# Side-chain choices for a nanobody against a Tsuneonella carrier domain

The nanobody covered a patch of helices and loops on a carrier domain-containing protein from Tsuneonella. Acidic side chains lay next to hydrophobic ones on this surface, and a stretch of backbone was available for hydrogen bonding.

Target sequence: MLESVGLGGDGDEAIAIENAFARFGVDVPIEDAPKWVTVGDVWSSLCRIVPRAPDQPDAFLRFCTALACESSVDPRLVDQDSRLLV

Starting nanobody: QVQLVESGGGLVQPGGSLRLSCAASGSDFSSYYSGWYRQAPGKQRELVAHIYLGRFITYADSVKGRFTISRDNAKNTVYLQMNSLKPEDTAVYYCNEKHGKVENGYLKTSGTYDSWGQGTQVTVSS

All structures and outcomes here were computed rather than measured, so the binding effects are predictions that may not hold. Numbering runs sequentially along each chain, without an antibody scheme.

At the outset, the binder's CDR2 lay across the target's Glu13, Ala14, Ile17, Glu18 and the region from Ile30 to Trp36, while CDR3 ran alongside target Asp27 to Ile30. Each mutant was built on, and compared with, the best design up to that point, called the current lead.

## 1. Position 98

Changing lysine 98 to arginine in CDR3 made the modelled interaction stronger. The lysine had no consistent partner, whereas arginine formed a salt bridge with target Asp12, probably helped by its longer reach and broad charged group. Binder Thr109 also gained a hydrogen bond to target Asp27. This mutant became the current lead.

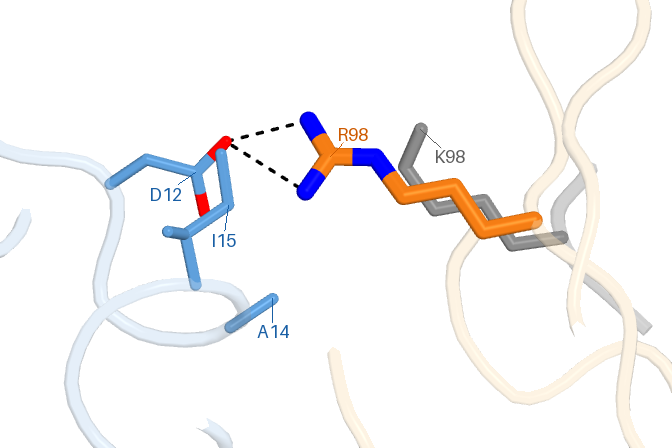
Lysine 98 to arginine near target Asp12, Ala14 and Ile15, with the old side chain gray, the new one orange and target residues blue. The close-ups each come from a single predicted structure, whose polar contacts are dashed; some don't hold up in repeat predictions, and the text doesn't count them.

## 2. Positions 102 and 105

Valine 102 to serine with glycine 105 to phenylalanine, both in CDR3, gave a much poorer predicted binder. Serine lost valine's hydrophobic contact with target Ile30. Phenylalanine only grazed target Val28 and Ile30, without glycine's backbone hydrogen bond to Ile30. Binder Leu53 left Ile30 too, so the grip on that residue loosened from several sides, though neither substitution could be blamed alone.

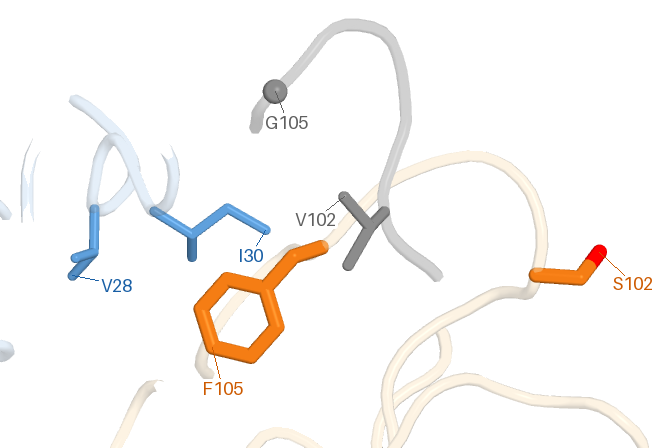
Valine 102 to serine and glycine 105 to phenylalanine beside target Val28 and Ile30.

## 3. Position 55

With arginine 55 to tryptophan in CDR2, the modelled interaction became far weaker. Arginine had hydrogen bonded to the backbone of target Ala33, Pro34 and Trp36. Tryptophan instead lay against target Ala14, Val28, Ile30, Ala33 and Trp36 and hydrogen bonded to Glu18, but the nanobody was docked differently. The bulky ring may not have fitted the original arrangement.

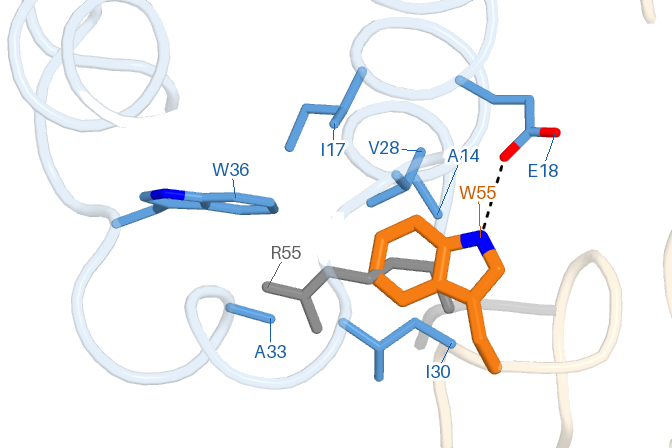
Arginine 55 to tryptophan with target Ala14, Glu18, Val28, Ile30, Ala33 and Trp36.

## 4. Positions 52 and 98

Tyrosine 52 to leucine plus arginine 98 to phenylalanine made a far poorer predicted binder. Tyr52 in CDR2 had covered target Glu13, Ala14 and Ile17, hydrogen bonding to Glu18 and the Ala14 backbone, while Arg98 had paired with target Asp12. Neither new side chain could supply those polar interactions, but the mutant could not be placed reliably enough to read its contacts.

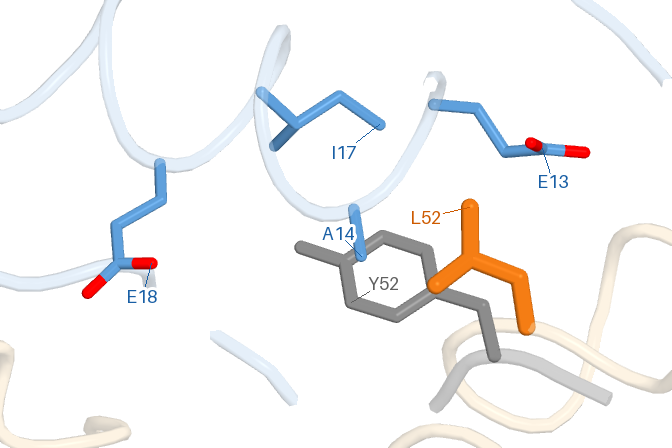
Tyrosine 52 to leucine near target Glu13, Ala14, Ile17 and Glu18.

## 5. Positions 55 and 102

The modelled interaction got stronger with arginine 55 to valine and valine 102 to isoleucine. Val55 gave up arginine's hydrogen bonds to the target backbone but still rested against target Ala33 and Pro34, suggesting that a compact nonpolar group was enough. Ile102 kept the contact with target Ile30 and may have filled the space better. Their separate contributions were unknown, and both entered the current lead.

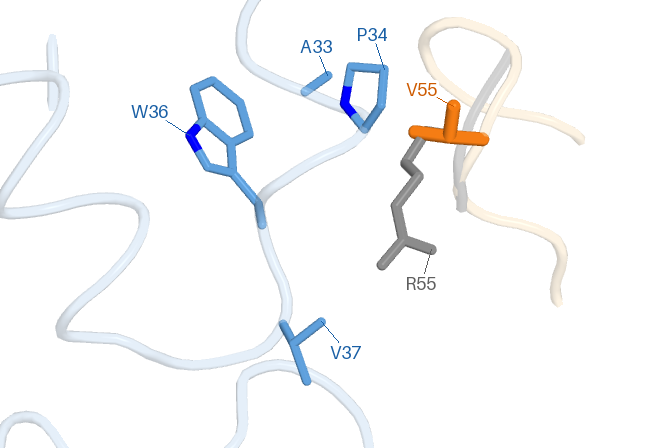
Arginine 55 to valine beside target Ala33, Pro34 and Trp36.

## 6. Position 108

Lysine 108 to serine in CDR3 left the modelled interaction essentially unchanged. The salt bridge to target Asp27 disappeared, with serine only brushing that residue. Binder Thr109 lost a hydrogen bond to Asp27 but gained contact with target Ala22. The salt bridge apparently contributed little overall, as is common where water competes for charges. The current lead kept its lysine.

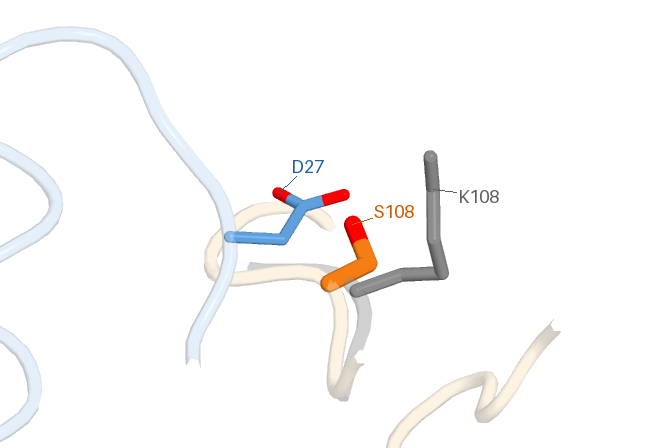
Lysine 108 to serine next to target Asp27.

## 7. Positions 32 and 52

A much poorer predicted binder came from tyrosine 32 to leucine, in CDR1, together with tyrosine 52 to leucine. Both rings had lain against target Glu18, and Tyr52 had also hydrogen bonded to it. No dependable binding arrangement emerged. Both mutants carrying Leu52 had now behaved this way, which suggested a need for a polar aromatic there, although each had a second substitution.

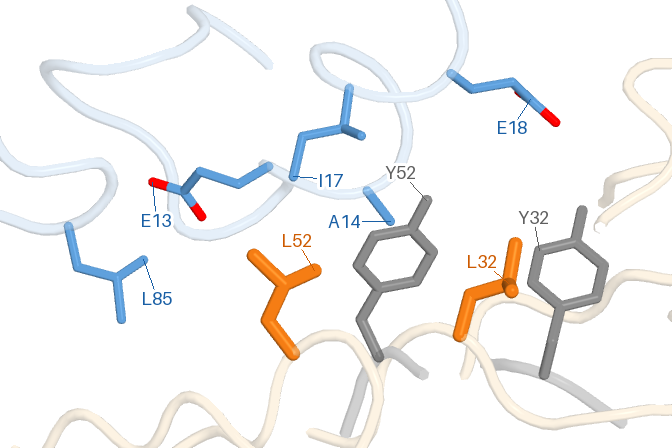
Tyrosine 32 to leucine and tyrosine 52 to leucine around target Glu13, Ala14, Ile17 and Glu18.

## 8. Positions 32 and 56

Pairing tyrosine 32 to leucine with phenylalanine 56 to tyrosine greatly weakened the modelled interaction. Leu32 hardly reached target Glu18. In CDR2, Tyr56 hydrogen bonded to the backbone of target Trp36 and still touched Trp36 and Leu85, but lost phenylalanine's contacts with Glu13, Ile17 and Leu84. Binder Tyr52 also lost its hydrogen bonds, and new contacts around target Gly8 to Gly11 evidently did not compensate.

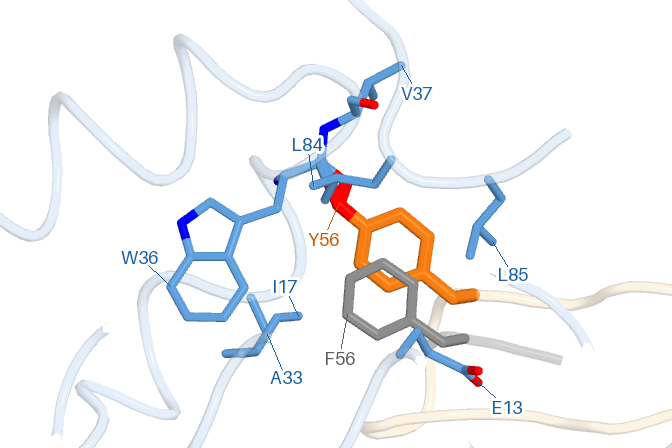
Phenylalanine 56 to tyrosine among target Glu13, Ile17, Trp36, Leu84 and Leu85.

## 9. Position 32

On its own, tyrosine 32 to arginine produced a poorer predicted binder. Arginine kept the contact with target Glu18 and added a salt bridge. However, binder Tyr52 lost its hydrogen bond to the target Ala14 backbone, binder Leu53 left target Ile30, and binder Thr58 lost its hydrogen bond to target Glu13. The new charge pair seemed to come at the expense of CDR2's fit.

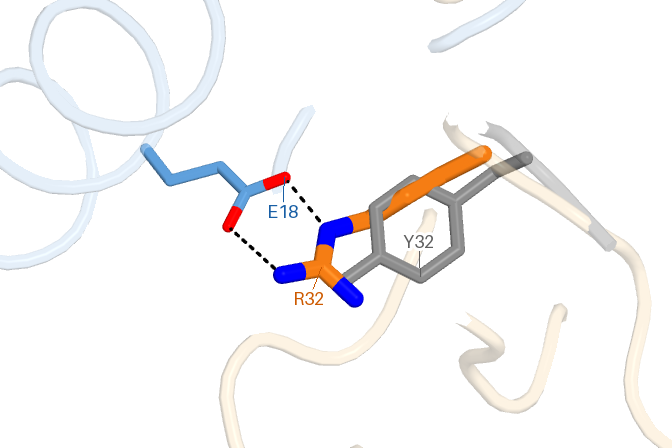
Tyrosine 32 to arginine beside target Glu18.

## 10. Positions 31 and 56

Serine 31 to asparagine with phenylalanine 56 to leucine was about as good a predicted binder as the current lead. Position 31 in CDR1 had no lasting target contact in either form. Leu56 only skimmed target Glu13, Ile17, Ala33 and Trp36, so phenylalanine's closer packing appeared dispensable in this combination. Neither substitution was kept.

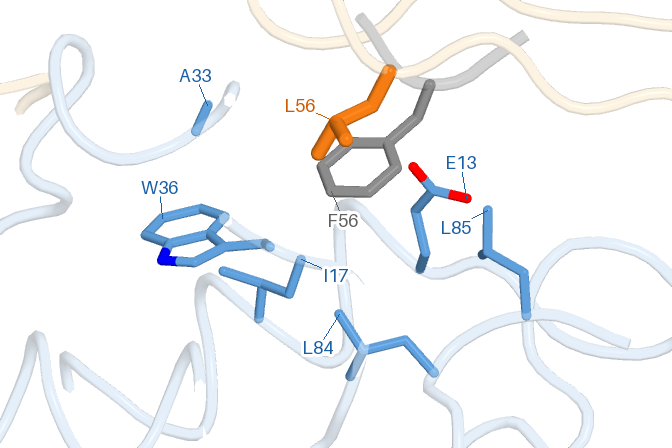
Phenylalanine 56 to leucine near target Glu13, Ile17, Ala33 and Trp36.

## 11. Positions 32 and 58

The modelled interaction weakened after tyrosine 32 to phenylalanine and threonine 58 to tyrosine. Without the hydroxyl, ring 32 made only faint contact with target Glu18. Tyr58 in CDR2 lay against target Gly8 and Gly9 but lacked threonine's hydrogen bond to Glu13, and binder Phe56 lost target Leu85. Looser contact with either glutamate could have contributed.

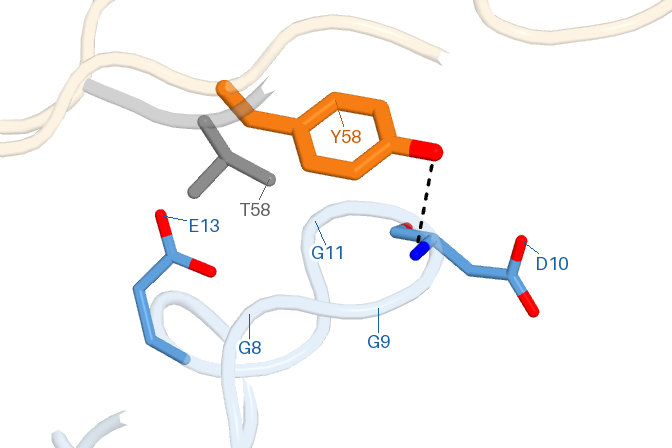
Threonine 58 to tyrosine beside target Gly8, Gly9 and Glu13.

## 12. Position 31

Serine 31 to asparagine alone gave a poorer predicted binder. Neither side chain made a persistent contact with the target, so the contacts offered no explanation, nor did they show why the same substitution had been tolerated alongside Leu56.

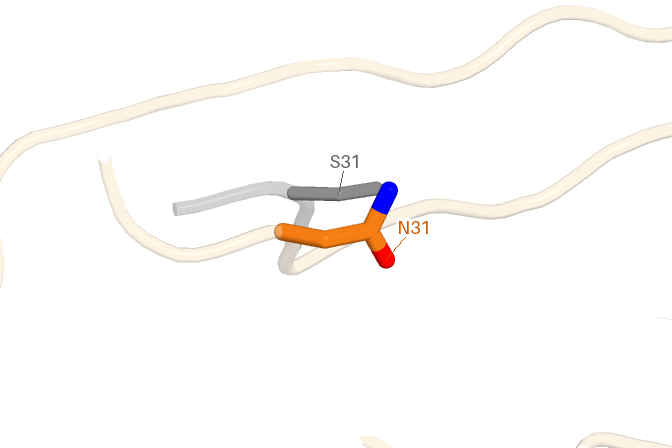
Serine 31 to asparagine, with no target residue near enough to draw.

## 13. Positions 53 and 107

Leucine 53 to tyrosine and leucine 107 to arginine together made the modelled interaction much weaker. Leu53 in CDR2 had nestled against target Ile30 and Ala33, and the backbone of Leu107 in CDR3 had hydrogen bonded to that of target Val28. The mutant's position on the target was too uncertain to interpret. Extra bulk or charge near this hydrophobic surface was a possible cause.

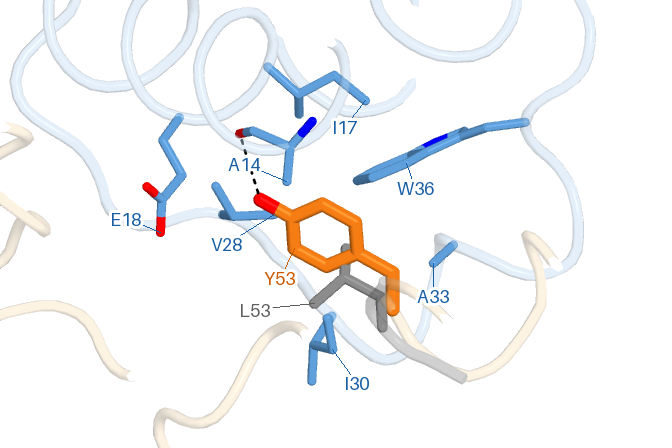
Leucine 53 to tyrosine with target Ile17, Val28, Ile30, Ala33 and Trp36.

## 14. Position 98

Arginine 98 to leucine resulted in a poorer predicted binder. In the current lead's model, arginine only brushed target Ala14 and Ile15, without the earlier Asp12 salt bridge, and leucine had no regular contact at all. Binder Tyr52 lost packing against target Glu18, while binder Tyr33 gained target Gly11. Arginine's reach and charge may have helped near this acidic surface even without a fixed partner.

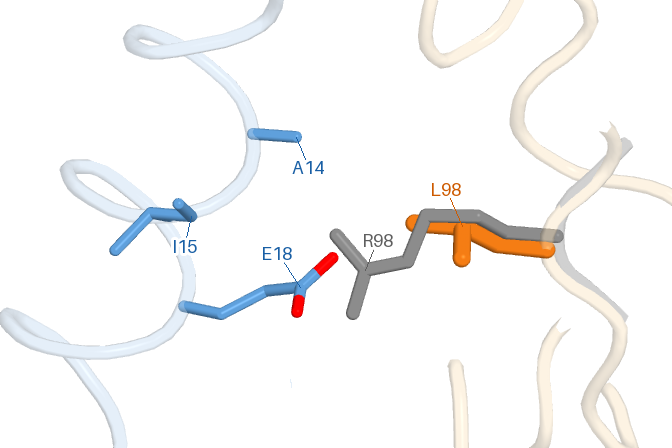
Arginine 98 to leucine near target Ala14, Ile15 and Glu18.

## 15. Positions 56 and 107

Combining phenylalanine 56 to leucine with leucine 107 to methionine weakened the modelled interaction. Leu56 again made only glancing contacts. Met107 kept the backbone hydrogen bond to target Val28 and added packing against Glu18, Val28 and Ile30, while binder Leu53 moved from target Ile30 to Trp36. Methionine might have crowded Leu53, but its effect was not isolated.

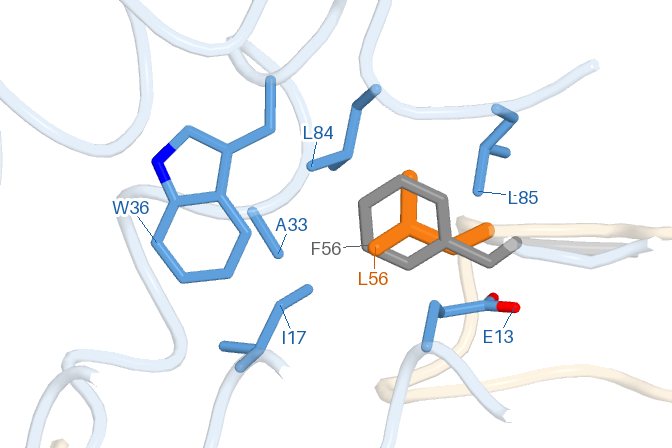
Phenylalanine 56 to leucine among target Glu13, Ile17, Ala33, Trp36 and Leu85.

## 16. Positions 33 and 56

Tyrosine 33 to valine in CDR1, with phenylalanine 56 to asparagine, yielded a poorer predicted binder. Val33 nearly lost the contact with target Ala14, and Asn56 traded the ring's packing for a hydrogen bond to the target Ala33 backbone. Binder Tyr52 lost its hydrogen bonds, though binder Tyr32 and Tyr37 gained bonds to target Glu18 and the Asp10 backbone, respectively. Shrinking both neighbors may have left Tyr52 poorly supported.

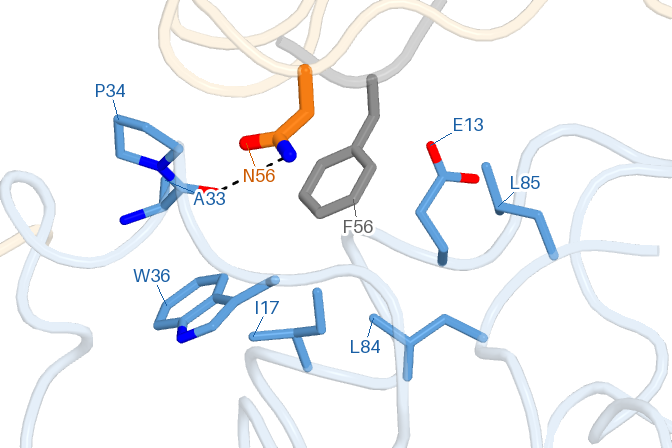
Phenylalanine 56 to asparagine near target Glu13, Ile17, Ala33 and Trp36.

## 17. Positions 52 and 56

With tyrosine 52 to tryptophan and phenylalanine 56 to arginine, the modelled interaction grew stronger. Trp52 kept tyrosine's packing and the hydrogen bond to target Glu18, dropped the bond to the Ala14 backbone, and reached target Trp36. Arg56 formed a salt bridge with target Glu13 and hydrogen bonded to the backbone of Ala33 and Trp36.

Binder Tyr32 and framework Tyr37 gained hydrogen bonds to target Glu18 and Asp12, respectively, although binder Leu53 and Val55 left target Ala33. Plausibly, the larger ring covered hydrophobic surface that Phe56 had vacated while arginine satisfied the polar groups nearby. The pair, untested separately, joined the current lead.

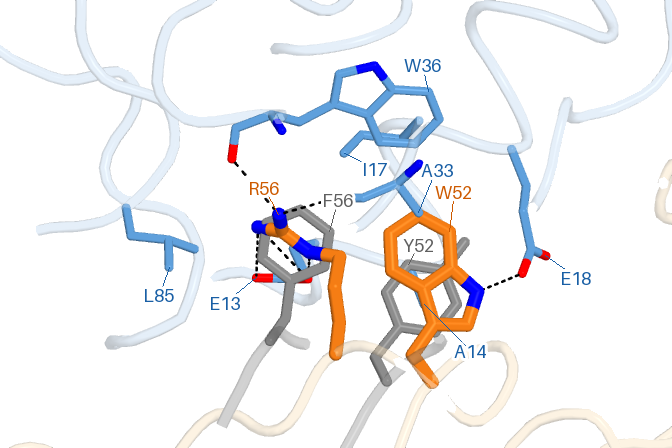
Tyrosine 52 to tryptophan and phenylalanine 56 to arginine with target Glu13, Ile17, Glu18, Ala33 and Trp36.

## 18. Positions 56 and 58

Arginine 56 to asparagine plus threonine 58 to arginine gave a poorer predicted binder. Asn56 held on to target Ala33 but lost Glu13 and the Trp36 backbone. Arg58 took over the Glu13 salt bridge and touched target Gly8 and Leu85, while binder Trp52 lost packing against target Glu13 and Glu18. Supplying the charge from another position apparently did not replace the network around Arg56.

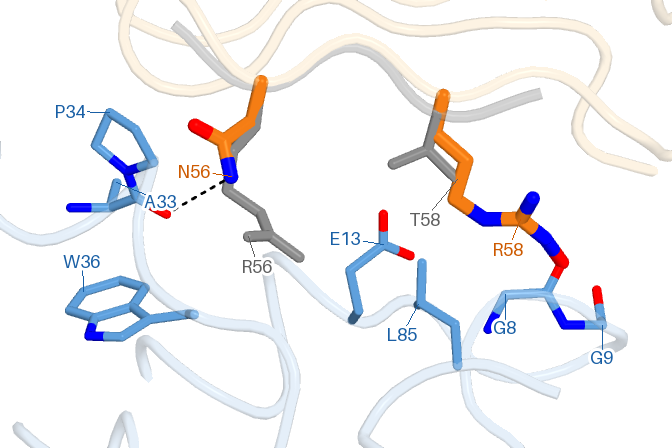
Arginine 56 to asparagine and threonine 58 to arginine near target Gly8, Glu13, Ala33, Trp36 and Leu85.

## 19. Positions 98 and 107

The modelled interaction became far weaker with arginine 98 to glutamine and leucine 107 to glutamine. In the current lead, Arg98 paired with target Asp12 and touched Ile15, while Leu107 lay against target Glu18 and bonded to the Val28 backbone. The mutant had no trustworthy docked structure, so losing the charge, the hydrophobic side chain or both could have been responsible.

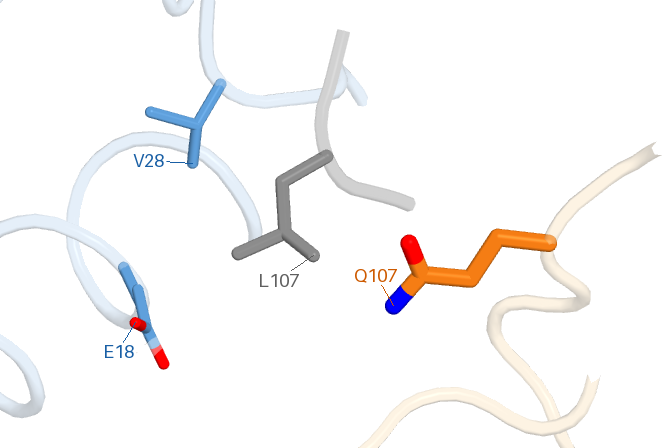
Leucine 107 to glutamine beside target Glu18 and Val28.

## The final design

Mutant 17 was the best overall, a far better predicted binder than the starting nanobody, with a confidently modelled interface. It carried Trp52, Val55, Arg56, Arg98 and Ile102.

Final sequence: QVQLVESGGGLVQPGGSLRLSCAASGSDFSSYYSGWYRQAPGKQRELVAHIWLGVRITYADSVKGRFTISRDNAKNTVYLQMNSLKPEDTAVYYCNERHGKIENGYLKTSGTYDSWGQGTQVTVSS

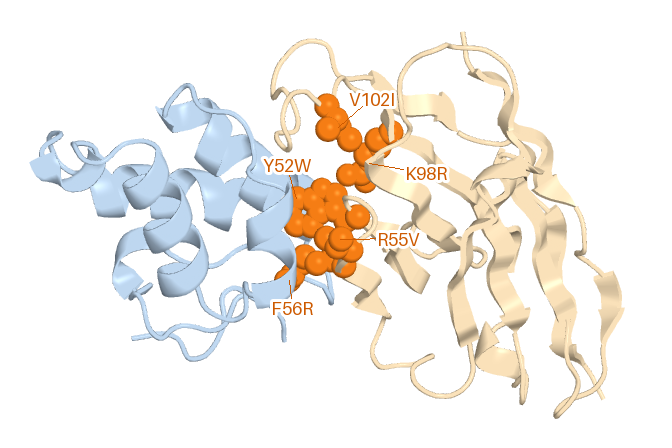
The final complex, with the target pale blue, the binder pale orange and side chains that differ from the start as orange spheres.

## What this target wanted from a binder

On the acidic side, the predictions favored a large aromatic hydrogen-bond donor at binder position 52, spanning target Glu13 to Glu18. Tryptophan did best there, paired with Arg56 to engage target Glu13 and the nearby backbone. They also favored Arg98 near target Asp12, with Tyr32, Tyr33 and Thr58 retained around target Glu18, Ala14 and Glu13, respectively.

Around target Ile30 and Pro34, they favored aliphatic side chains at binder Leu53, Val55 and Ile102. Binder Gly105 and Leu107 supplied backbone pairing with target Ile30 and Val28, supported by Tyr106 and Thr109, whereas the charge on Lys108 appeared optional.

The predictions disfavored tryptophan at binder position 55 and uncharged replacements at 98. On evidence from paired substitutions only, they also argued against leucine at 52, bulky rings at 53 or 105, and polar side chains at 102 or 107. A new salt bridge was not enough in itself: mutants with arginine at 32 or 58 formed one, lost neighboring contacts and were poorer predicted binders.